Engineer: The target is antitermination protein Q, or possibly one domain of it, with this sequence: MTDEELDEYLTNWGRWSRECKTPSRSFLARLMADAGSLPQEEKMVQVDIKKALQVTRAWRGMPATTYTDKCIKSLIGIFYAYPVSQENMLLIMRKQFKLRMKYRDFDPFIERGRIILKNRLEKILWEPIK

The starting design is an 89-residue minibinder: SSSFFLFFLYSFFAQKLLEMFRGMDTNRSGSVTREDFREVLERLAKEYPGFDPEKVKTVDEAEKIVMKDPELAETFLRVAEEILEKILQ

Predicted structure:
């Protein structure tokens, strides 16, 4: 898949993650308020739920055995679900997930996470659940 | 243990999938049925020995149980993803 196709899947996944049918029960809205940011208007773009589920399956299967693996998996989820600053994303990592990472590792860890998700998502698209 | 660091994300996505089943009584999606929900619970019981599917009648009851246990949330997420992806083909 191309980088443009991957970006479509991952941004769609982020829109699905932020979609709330029951606003008073929204864990995401509460977490974003704690990080000092609020979601932008997102209702103009329809969410493709099937694509979002495929990304979630790819994400769930990401390795989490080493501390670095846990950082990458957690960061890539935050990156697409919470449109906040890098500083606030690292704050969420530290306060909510109890994971500390260096600020300079942000971009490399996102790129590694995107590569892992791309490879896993390609397998899912070629071998769908029977 | 190690799943504690991912607990919020697993619980969050499990909750997202449970919301899809909330429409089963109203036939909101037209594709998700009460039988599909029961199948998820039965498969969850086979893969998570402490889970009793007969004590869970509603999505809200399932949500309360899944949100308390990160290993159960991860197992639910896997099982529900498999069933929902098949339905949405």
């Amino acid at each position: 898949m191309t980088d443009e196709e991957l970006d479509e899947y991952l941004t769609n996944w982020g829109r699905w993650s932020r979609e709330c049918k029951t606003p008073s029960r929204s864990f995401l809205a509460r977490l974003m308020a704690d990080a000092g940011s609020l979601p932008q208007e997102e209702k103009m773009v329809q969410v493709d739920i099937k694509k979002a589920l495929q990304v979630t399956r790819a994400w769930r299967g990401m390795p989490a055995t080493t501390y670095t693996d846990k950082c990458i998996k957690s960061l890539i989820g935050i990156f697409y679900a919470y449109p906040v600053s890098q500083e606030n994303m690292l704050l969420i990592m530290r306060k909510q997930f109890k994971l500390r990472m260096k600020y300079r590792d942000f971009d490399p860890f996102i790129e590694r996470g995107r590569i892992i998700l791309k490879n896993r998502l390609e397998k899912i698209l070629w071998e769908p659940i029977k | 243990s190690s799943s504690f660091f991912l607990f919020f994300l697993y619980s969050f996505f499990a909750q997202k999938l449970l919301e899809m089943f909330r429409g089963m009584d109203t036939n909101r999606s037209g594709s998700v049925t009460r039988e599909d929900f029961r199948e998820v619970l039965e498969r969850l019981a086979k893969e998570y020995p402490g889970f009793d599917p007969e004590k869970v009648k509603t999505v809200d009851e399932a949500e309360k149980i899944v949100m308390k246990d990160p290993e159960l949330a991860e197992t639910f997420l896997r099982v529900a993803e498999e069933i929902l992806e098949k339905i949405l083909q």

How does it sit on the target?

Analyst: The structures and outcomes here are all computational predictions, and no effect on binding has been measured experimentally. Binder helix 1 lays F5, F8, L9, F12 and F13 along a largely hydrophobic target surface that includes W13, W16, F27, L28, W59, F97 and L99. Binder helix 4 runs beside the target's L53, T56, R57 and R60, with E81 and E85 forming salt bridges to the arginines. From helix 3, binder D60 and E63 pair with target R25.

Engineer: The first trial makes L6K and F8L in helix 1. What happens?

Analyst: The pair is expected to reduce affinity sharply. Binder L6 lies against target K73, and F8 against F27 and F97, but the variant cannot be placed reliably on the target. A lysine beside K73 could be repelled, and leucine offers less surface to the aromatic rings, though the two effects cannot be separated.

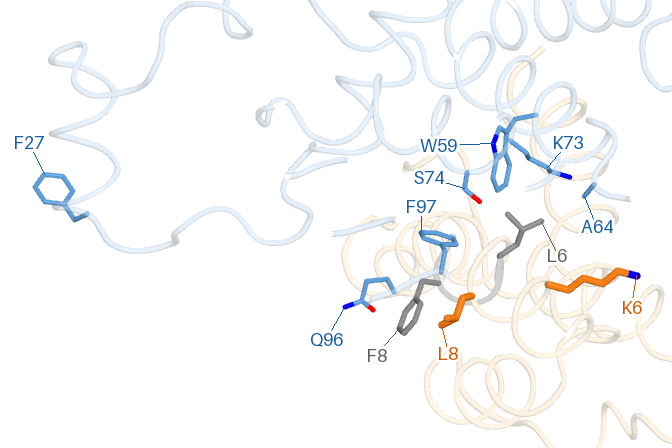
F8L and L6K near target F27, K73 and F97, with old side chains gray, new ones orange and target residues blue. Each close-up shows one of several predicted models, with close polar atoms joined by dashes; the text goes by what most predictions agree on, which may be fewer bonds.

Engineer: What about L17W, farther along that helix?

Analyst: It is computed to be strongly unfavorable. The leucine rests on target W16, and with tryptophan no dependable binding mode emerges. The larger ring may simply not fit. The starting design remains the incumbent, the best so far.

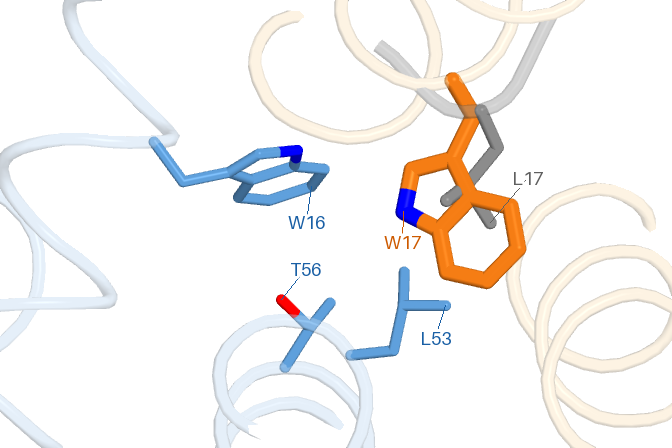
L17W with target W16, L53 and T56.

Engineer: And F5L, near the start of helix 1?

Analyst: This substitution is expected to enhance affinity, and it enters the incumbent. Phenylalanine touches target K70, K98 and L99, while leucine keeps K70 and L99. Since no contact is added, I infer that a smaller, flexible hydrophobic side chain sits more comfortably here.

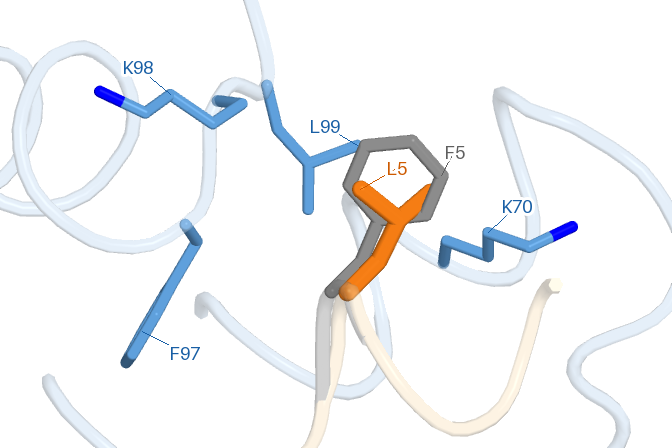
F5L with target K70, F97, K98 and L99.

Engineer: Suppose the same position takes a charge, with L5D?

Analyst: That is computed to be unfavorable, so leucine stays. Aspartate trades target K70 and L99 for F97 and K98, and binder Y10 picks up target R60. Despite the nearby lysines, no salt bridge appears, so the carboxylate probably pays for shedding water with little in return.

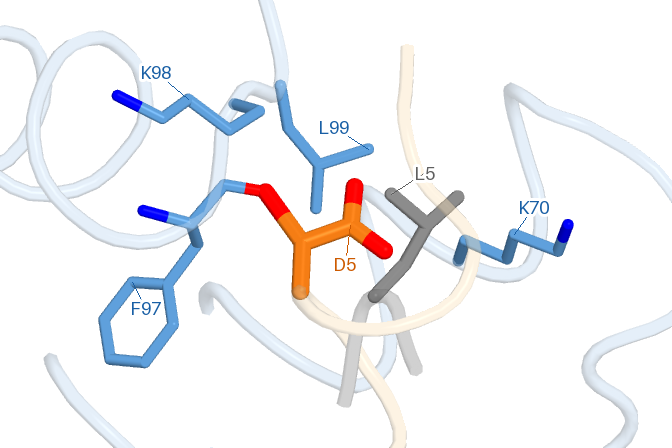
L5D with target K70, F97, K98 and L99.

Engineer: How does F12H fare, in the middle of helix 1?

Analyst: The change is computed to be favorable and is carried forward. In the incumbent, phenylalanine touches target S17, whereas histidine reaches L28 as well. Binder F8 regains target F27 and binder D60 its salt bridge to R25, although E85 leaves target L53. A smaller ring with polar nitrogens plausibly suits a spot shared by a serine and a leucine.

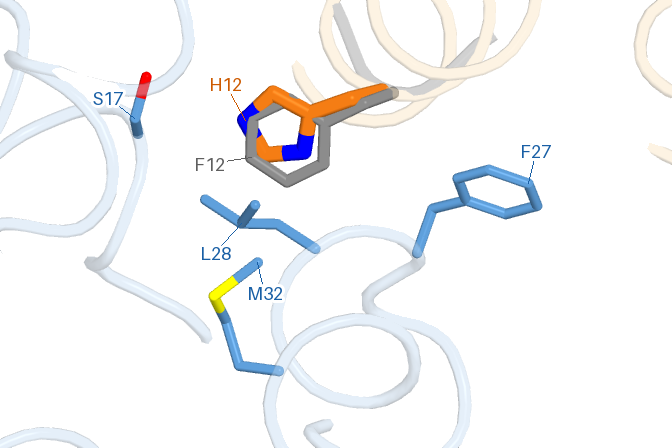
F12H with target S17, F27, L28 and M32.

Engineer: Next come L5K and H12Y in helix 1, with E81D in helix 4.

Analyst: Together they are expected to reduce affinity greatly. Beforehand, binder L5 contacts target K70, F97 and L99, H12 contacts S17 and L28, and E81 forms a salt bridge with R60. Afterward the complex is too uncertain to read. Charge at a hydrophobic site, a larger ring or a shorter acid could each be responsible.

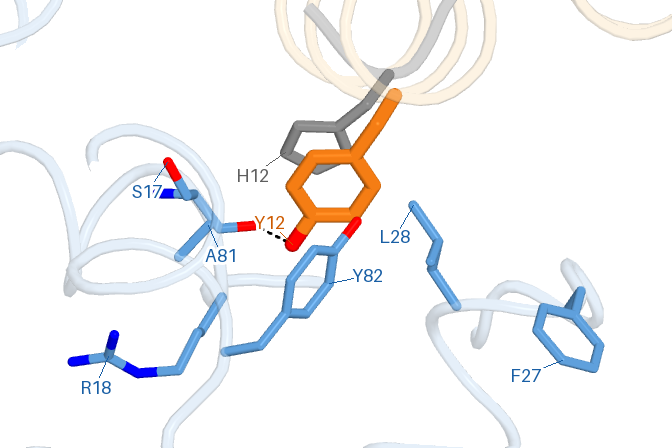
H12Y with target S17, F27, L28 and Y82.

Engineer: What does S11I do in helix 1?

Analyst: It is expected to enhance affinity, and the incumbent adopts it. The local contacts do not explain this, since serine touches target F27 and isoleucine has no consistent partner in this model. Elsewhere, binder F4 gains target F97, and E85 settles against L53 and R57, so the benefit may be indirect.

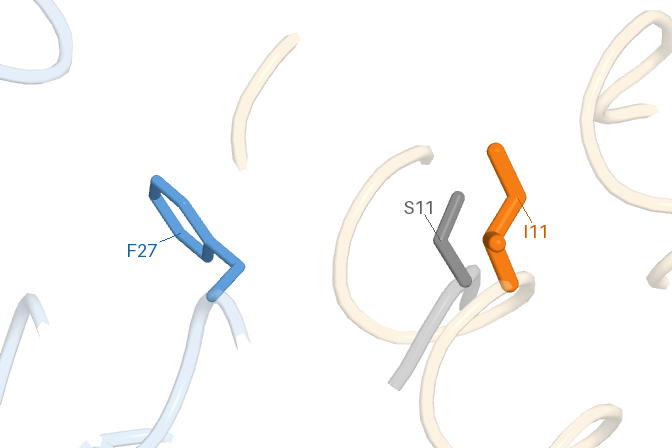
S11I beside target F27.

Engineer: And E19P, later in that helix?

Analyst: A large loss of affinity is expected. The glutamate only grazes target K21, yet the proline variant has no reliable placement. Proline lacks the amide hydrogen needed for helical hydrogen bonding, so it may distort the main binding helix.

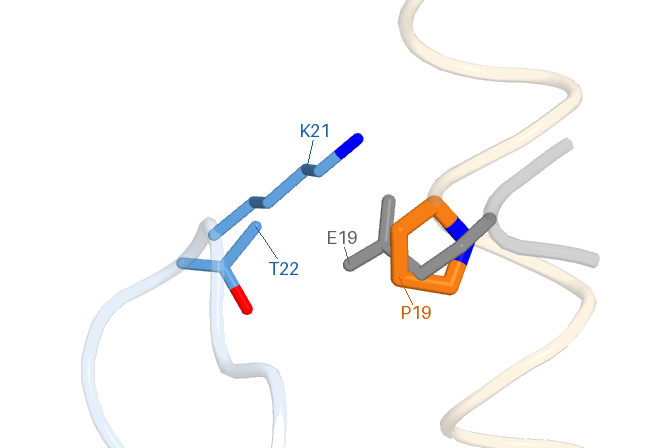
E19P with target K21 and T22.

Engineer: What if E19Q is combined with L77D and E81N in helix 4?

Analyst: The combination is computed to be strongly unfavorable. Binder Q19 has no lasting target contact. L77 lies against target T56 and R60, while D77 only brushes R60. N81 gives up the R60 salt bridge and hydrogen-bonds to the backbone of target L53. Helix 1 contacts also shift, with F4 leaving target F97. Lost hydrophobic packing at 77 is a plausible cost, but this trial cannot assign blame.

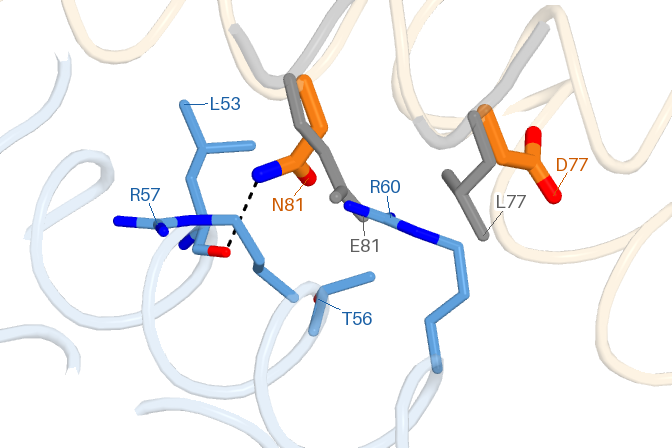
E81N and L77D with target L53, T56, R57 and R60.

Engineer: How about F8Y with L17P, both in helix 1?

Analyst: These are expected to reduce affinity. Tyrosine preserves the contacts with target F27 and F97. Proline, however, barely reaches target W16 and loses L53, both of which leucine touches, and binder F13 and M20 also lose W16 and L53, respectively. Some contacts form elsewhere, including a hydrogen bond from binder H12 to target Y82. I suspect the proline, although neither substitution is isolated.

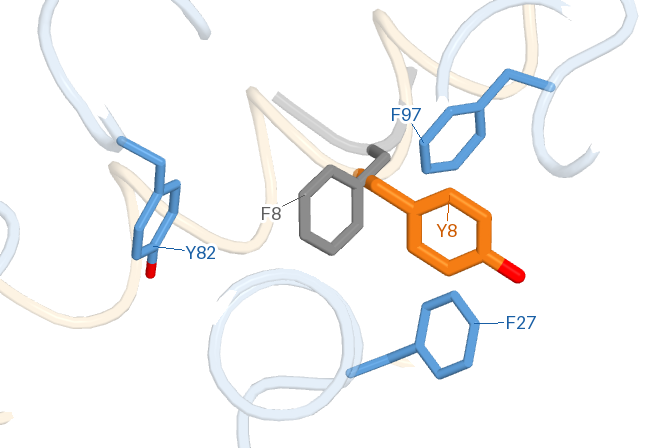
F8Y with target F27, Y82 and F97.

Engineer: Take E19N in helix 1 and L88V at the end of helix 4.

Analyst: That pairing is computed to be very unfavorable. Asparagine loses the faint contact with target K21. Valine actually sits more firmly on target I49 and K50 than leucine does, but binder E81 loses packing on R60, E85 on R57, and F4 on F97. Both new residues form helices less readily than the old ones, which may matter more than the local gain.

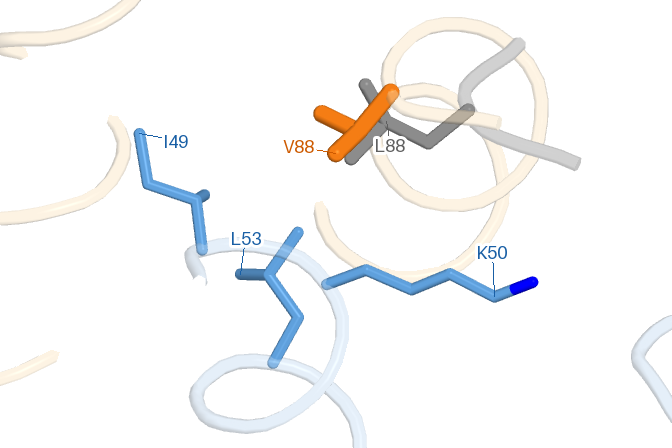
L88V with target I49, K50 and L53.

Engineer: What comes of F4H, near the amino terminus?

Analyst: Expected affinity is essentially unchanged, and the incumbent stands. Phenylalanine leans on target F97, while histidine finds no regular partner. That packing apparently contributes little.

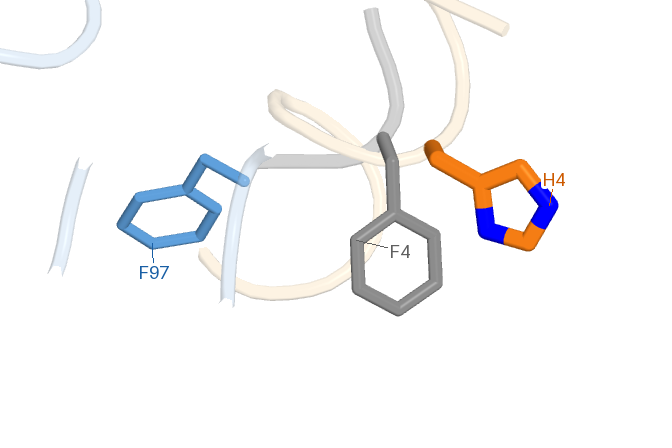
F4H beside target F97.

Engineer: Now S2L, L5F and H12F, all in helix 1?

Analyst: The set is expected to reduce affinity substantially. Binder position 2 loses target Y67 and K70. In this incumbent, L5 reaches target S74, M93 and F97, whereas F5 lies against K70, F97 and L99. F12 still touches S17 and L28 but cannot make histidine's hydrogen bond to S17. Two of these substitutions undo earlier gains, which fits the result without establishing the share due to S2L.

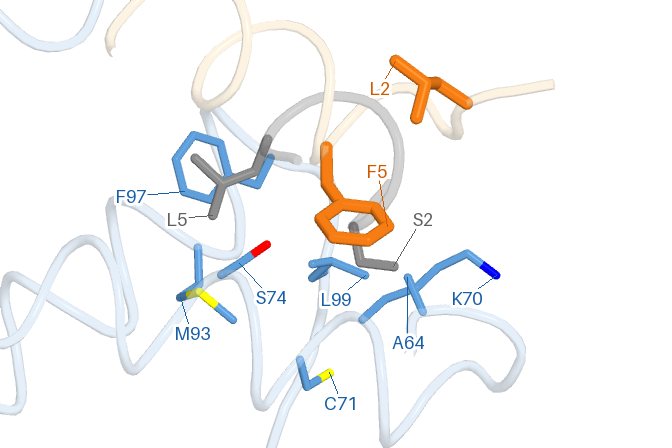
L5F and S2L with target K70, S74, M93, F97 and L99.

Engineer: What about E81N with K86R in helix 4?

Analyst: This pair is computed to be favorable, and both join the incumbent. Binder N81 hydrogen-bonds to the target's L53 backbone and nestles against L53 and T56. Its predecessor's salt bridge to R60 disappears, but binder E74 now supplies one. R86 loses lysine's slight contact with target I129, and E85 also leaves I129. The contacts point toward the short amide at 81, though it is never tried alone. Its presence here suggests that the earlier triple suffered from L77D or E19Q.

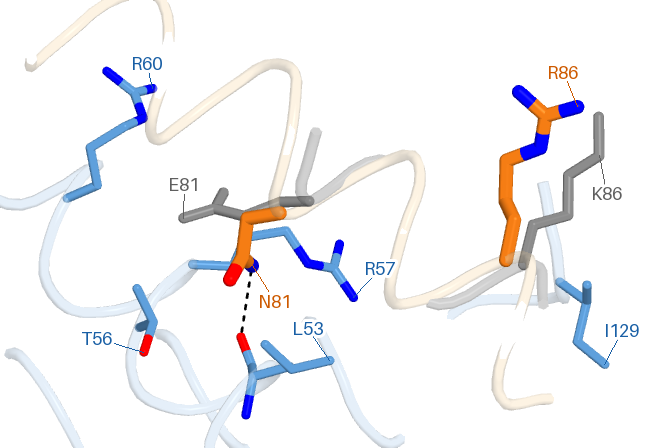
E81N and K86R with target L53, T56, R57, R60 and I129.

Engineer: And E74S, also in helix 4?

Analyst: It is computed to be about neutral and is not kept. The salt bridge to target R60 gives way to hydrogen bonds with that arginine, including one involving backbone. Either kind of polar partner seems adequate.

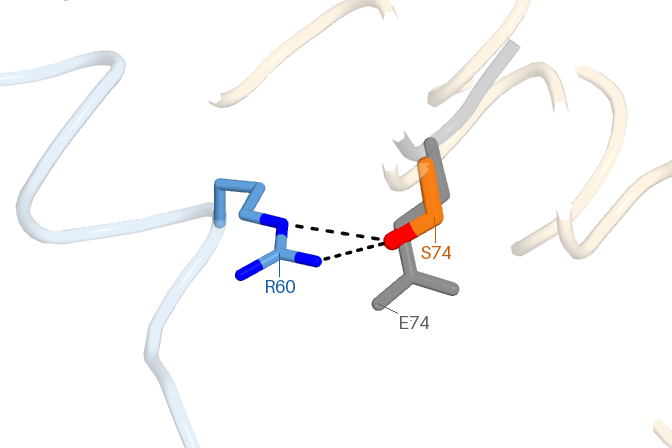
E74S beside target R60.

Engineer: How do S3D, E39R and V66L do, in helices 1, 2 and 3?

Analyst: No appreciable change in affinity is expected, so the incumbent holds. Serine only skims target K70, whereas aspartate packs against it and forms a salt bridge. Binder positions 39 and 66 stay off the interface, and E82, E85 and R86 gain target I129. The new ion pair may be too exposed to water to help much, or the other substitutions may offset it.

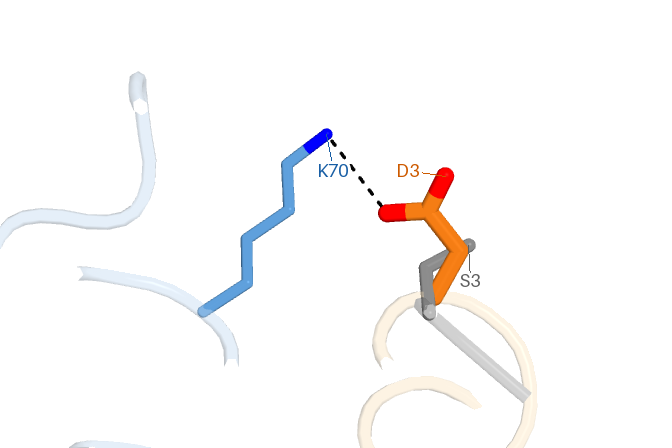
S3D beside target K70.

Engineer: What about S2P, S3D and F4S at the start of helix 1?

Analyst: They are expected to enhance affinity, and all three are retained. Binder S2 only grazes target K98 and L99, while P2 tucks against Y67, K70, C71 and L99. D3 again pairs with K70, and S4 sits against F97, which F4 now scarcely touches. Binder S1 also gains backbone-to-backbone hydrogen bonds with target F97 and K98. Proline is well tolerated in a helix's first turn and may organize this end, but the credit belongs to the group.

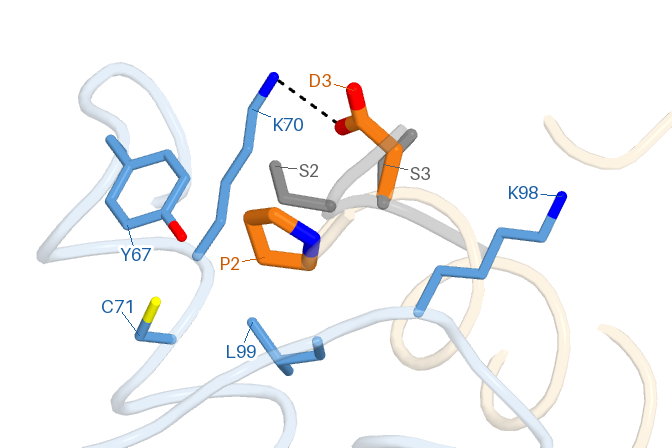
S2P and S3D with target Y67, K70, C71, K98 and L99.

Engineer: And L5F on that background?

Analyst: It is computed to be unfavorable, and leucine remains. L5 fits among target S74, I78, M93 and F97, while phenylalanine contacts F97 and L99. Binder S1 loses its backbone hydrogen bonds, and P2 loses target Y67. The ring seems unable to occupy leucine's recess and may displace the helix tip.

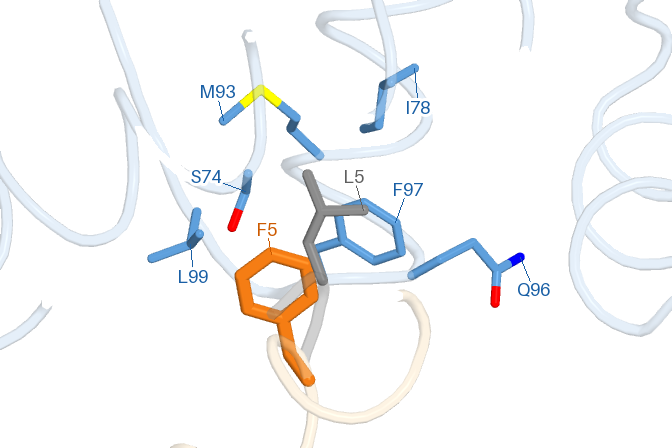
L5F with target S74, I78, M93, F97 and L99.

Engineer: Which design comes out best overall?

Analyst: The one carrying S2P, S3D, F4S, F5L, S11I, F12H, E81N and K86R. Its interface is modeled with confidence, and its predicted affinity is far better than the starting design's: SPDSLLFFLYIHFAQKLLEMFRGMDTNRSGSVTREDFREVLERLAKEYPGFDPEKVKTVDEAEKIVMKDPELAETFLRVANEILERILQ

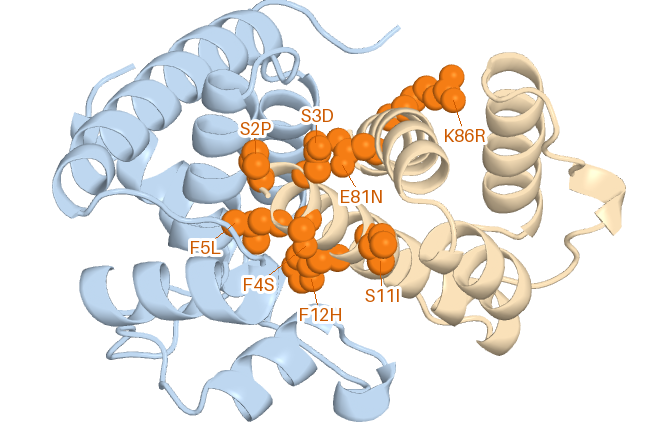
The final complex, with the target pale blue, the binder pale orange and side chains that differ from the start as orange spheres.

Engineer: So what does this target want from a binder?

Analyst: The predictions favor an unbroken helix 1 with well-sized hydrophobic side chains. They prefer binder leucine at 5, against target I78, M93 and F97, and at 17, against W16. Binder F8 covers target F27 and F97, while L6, L9, Y10 and F13 gather around W59, though these are not varied singly. Histidine at 12 suits target S17 and L28, and isoleucine is preferred to serine at 11. At the tip, P2, D3 and S4 are favored together, beside target K70 and F97.

On helix 4, the best model places binder L77 on target T56 and R60, a small amide at 81 by the L53 backbone, a polar residue at 74 by R60, and E85 by R57.

The predictions argue against aspartate or phenylalanine at binder position 5, tryptophan at 17 and proline inside helix 1. Every variant replacing E19 fares poorly, so that position deserves caution. An added salt bridge or contact does not by itself ensure better predicted affinity.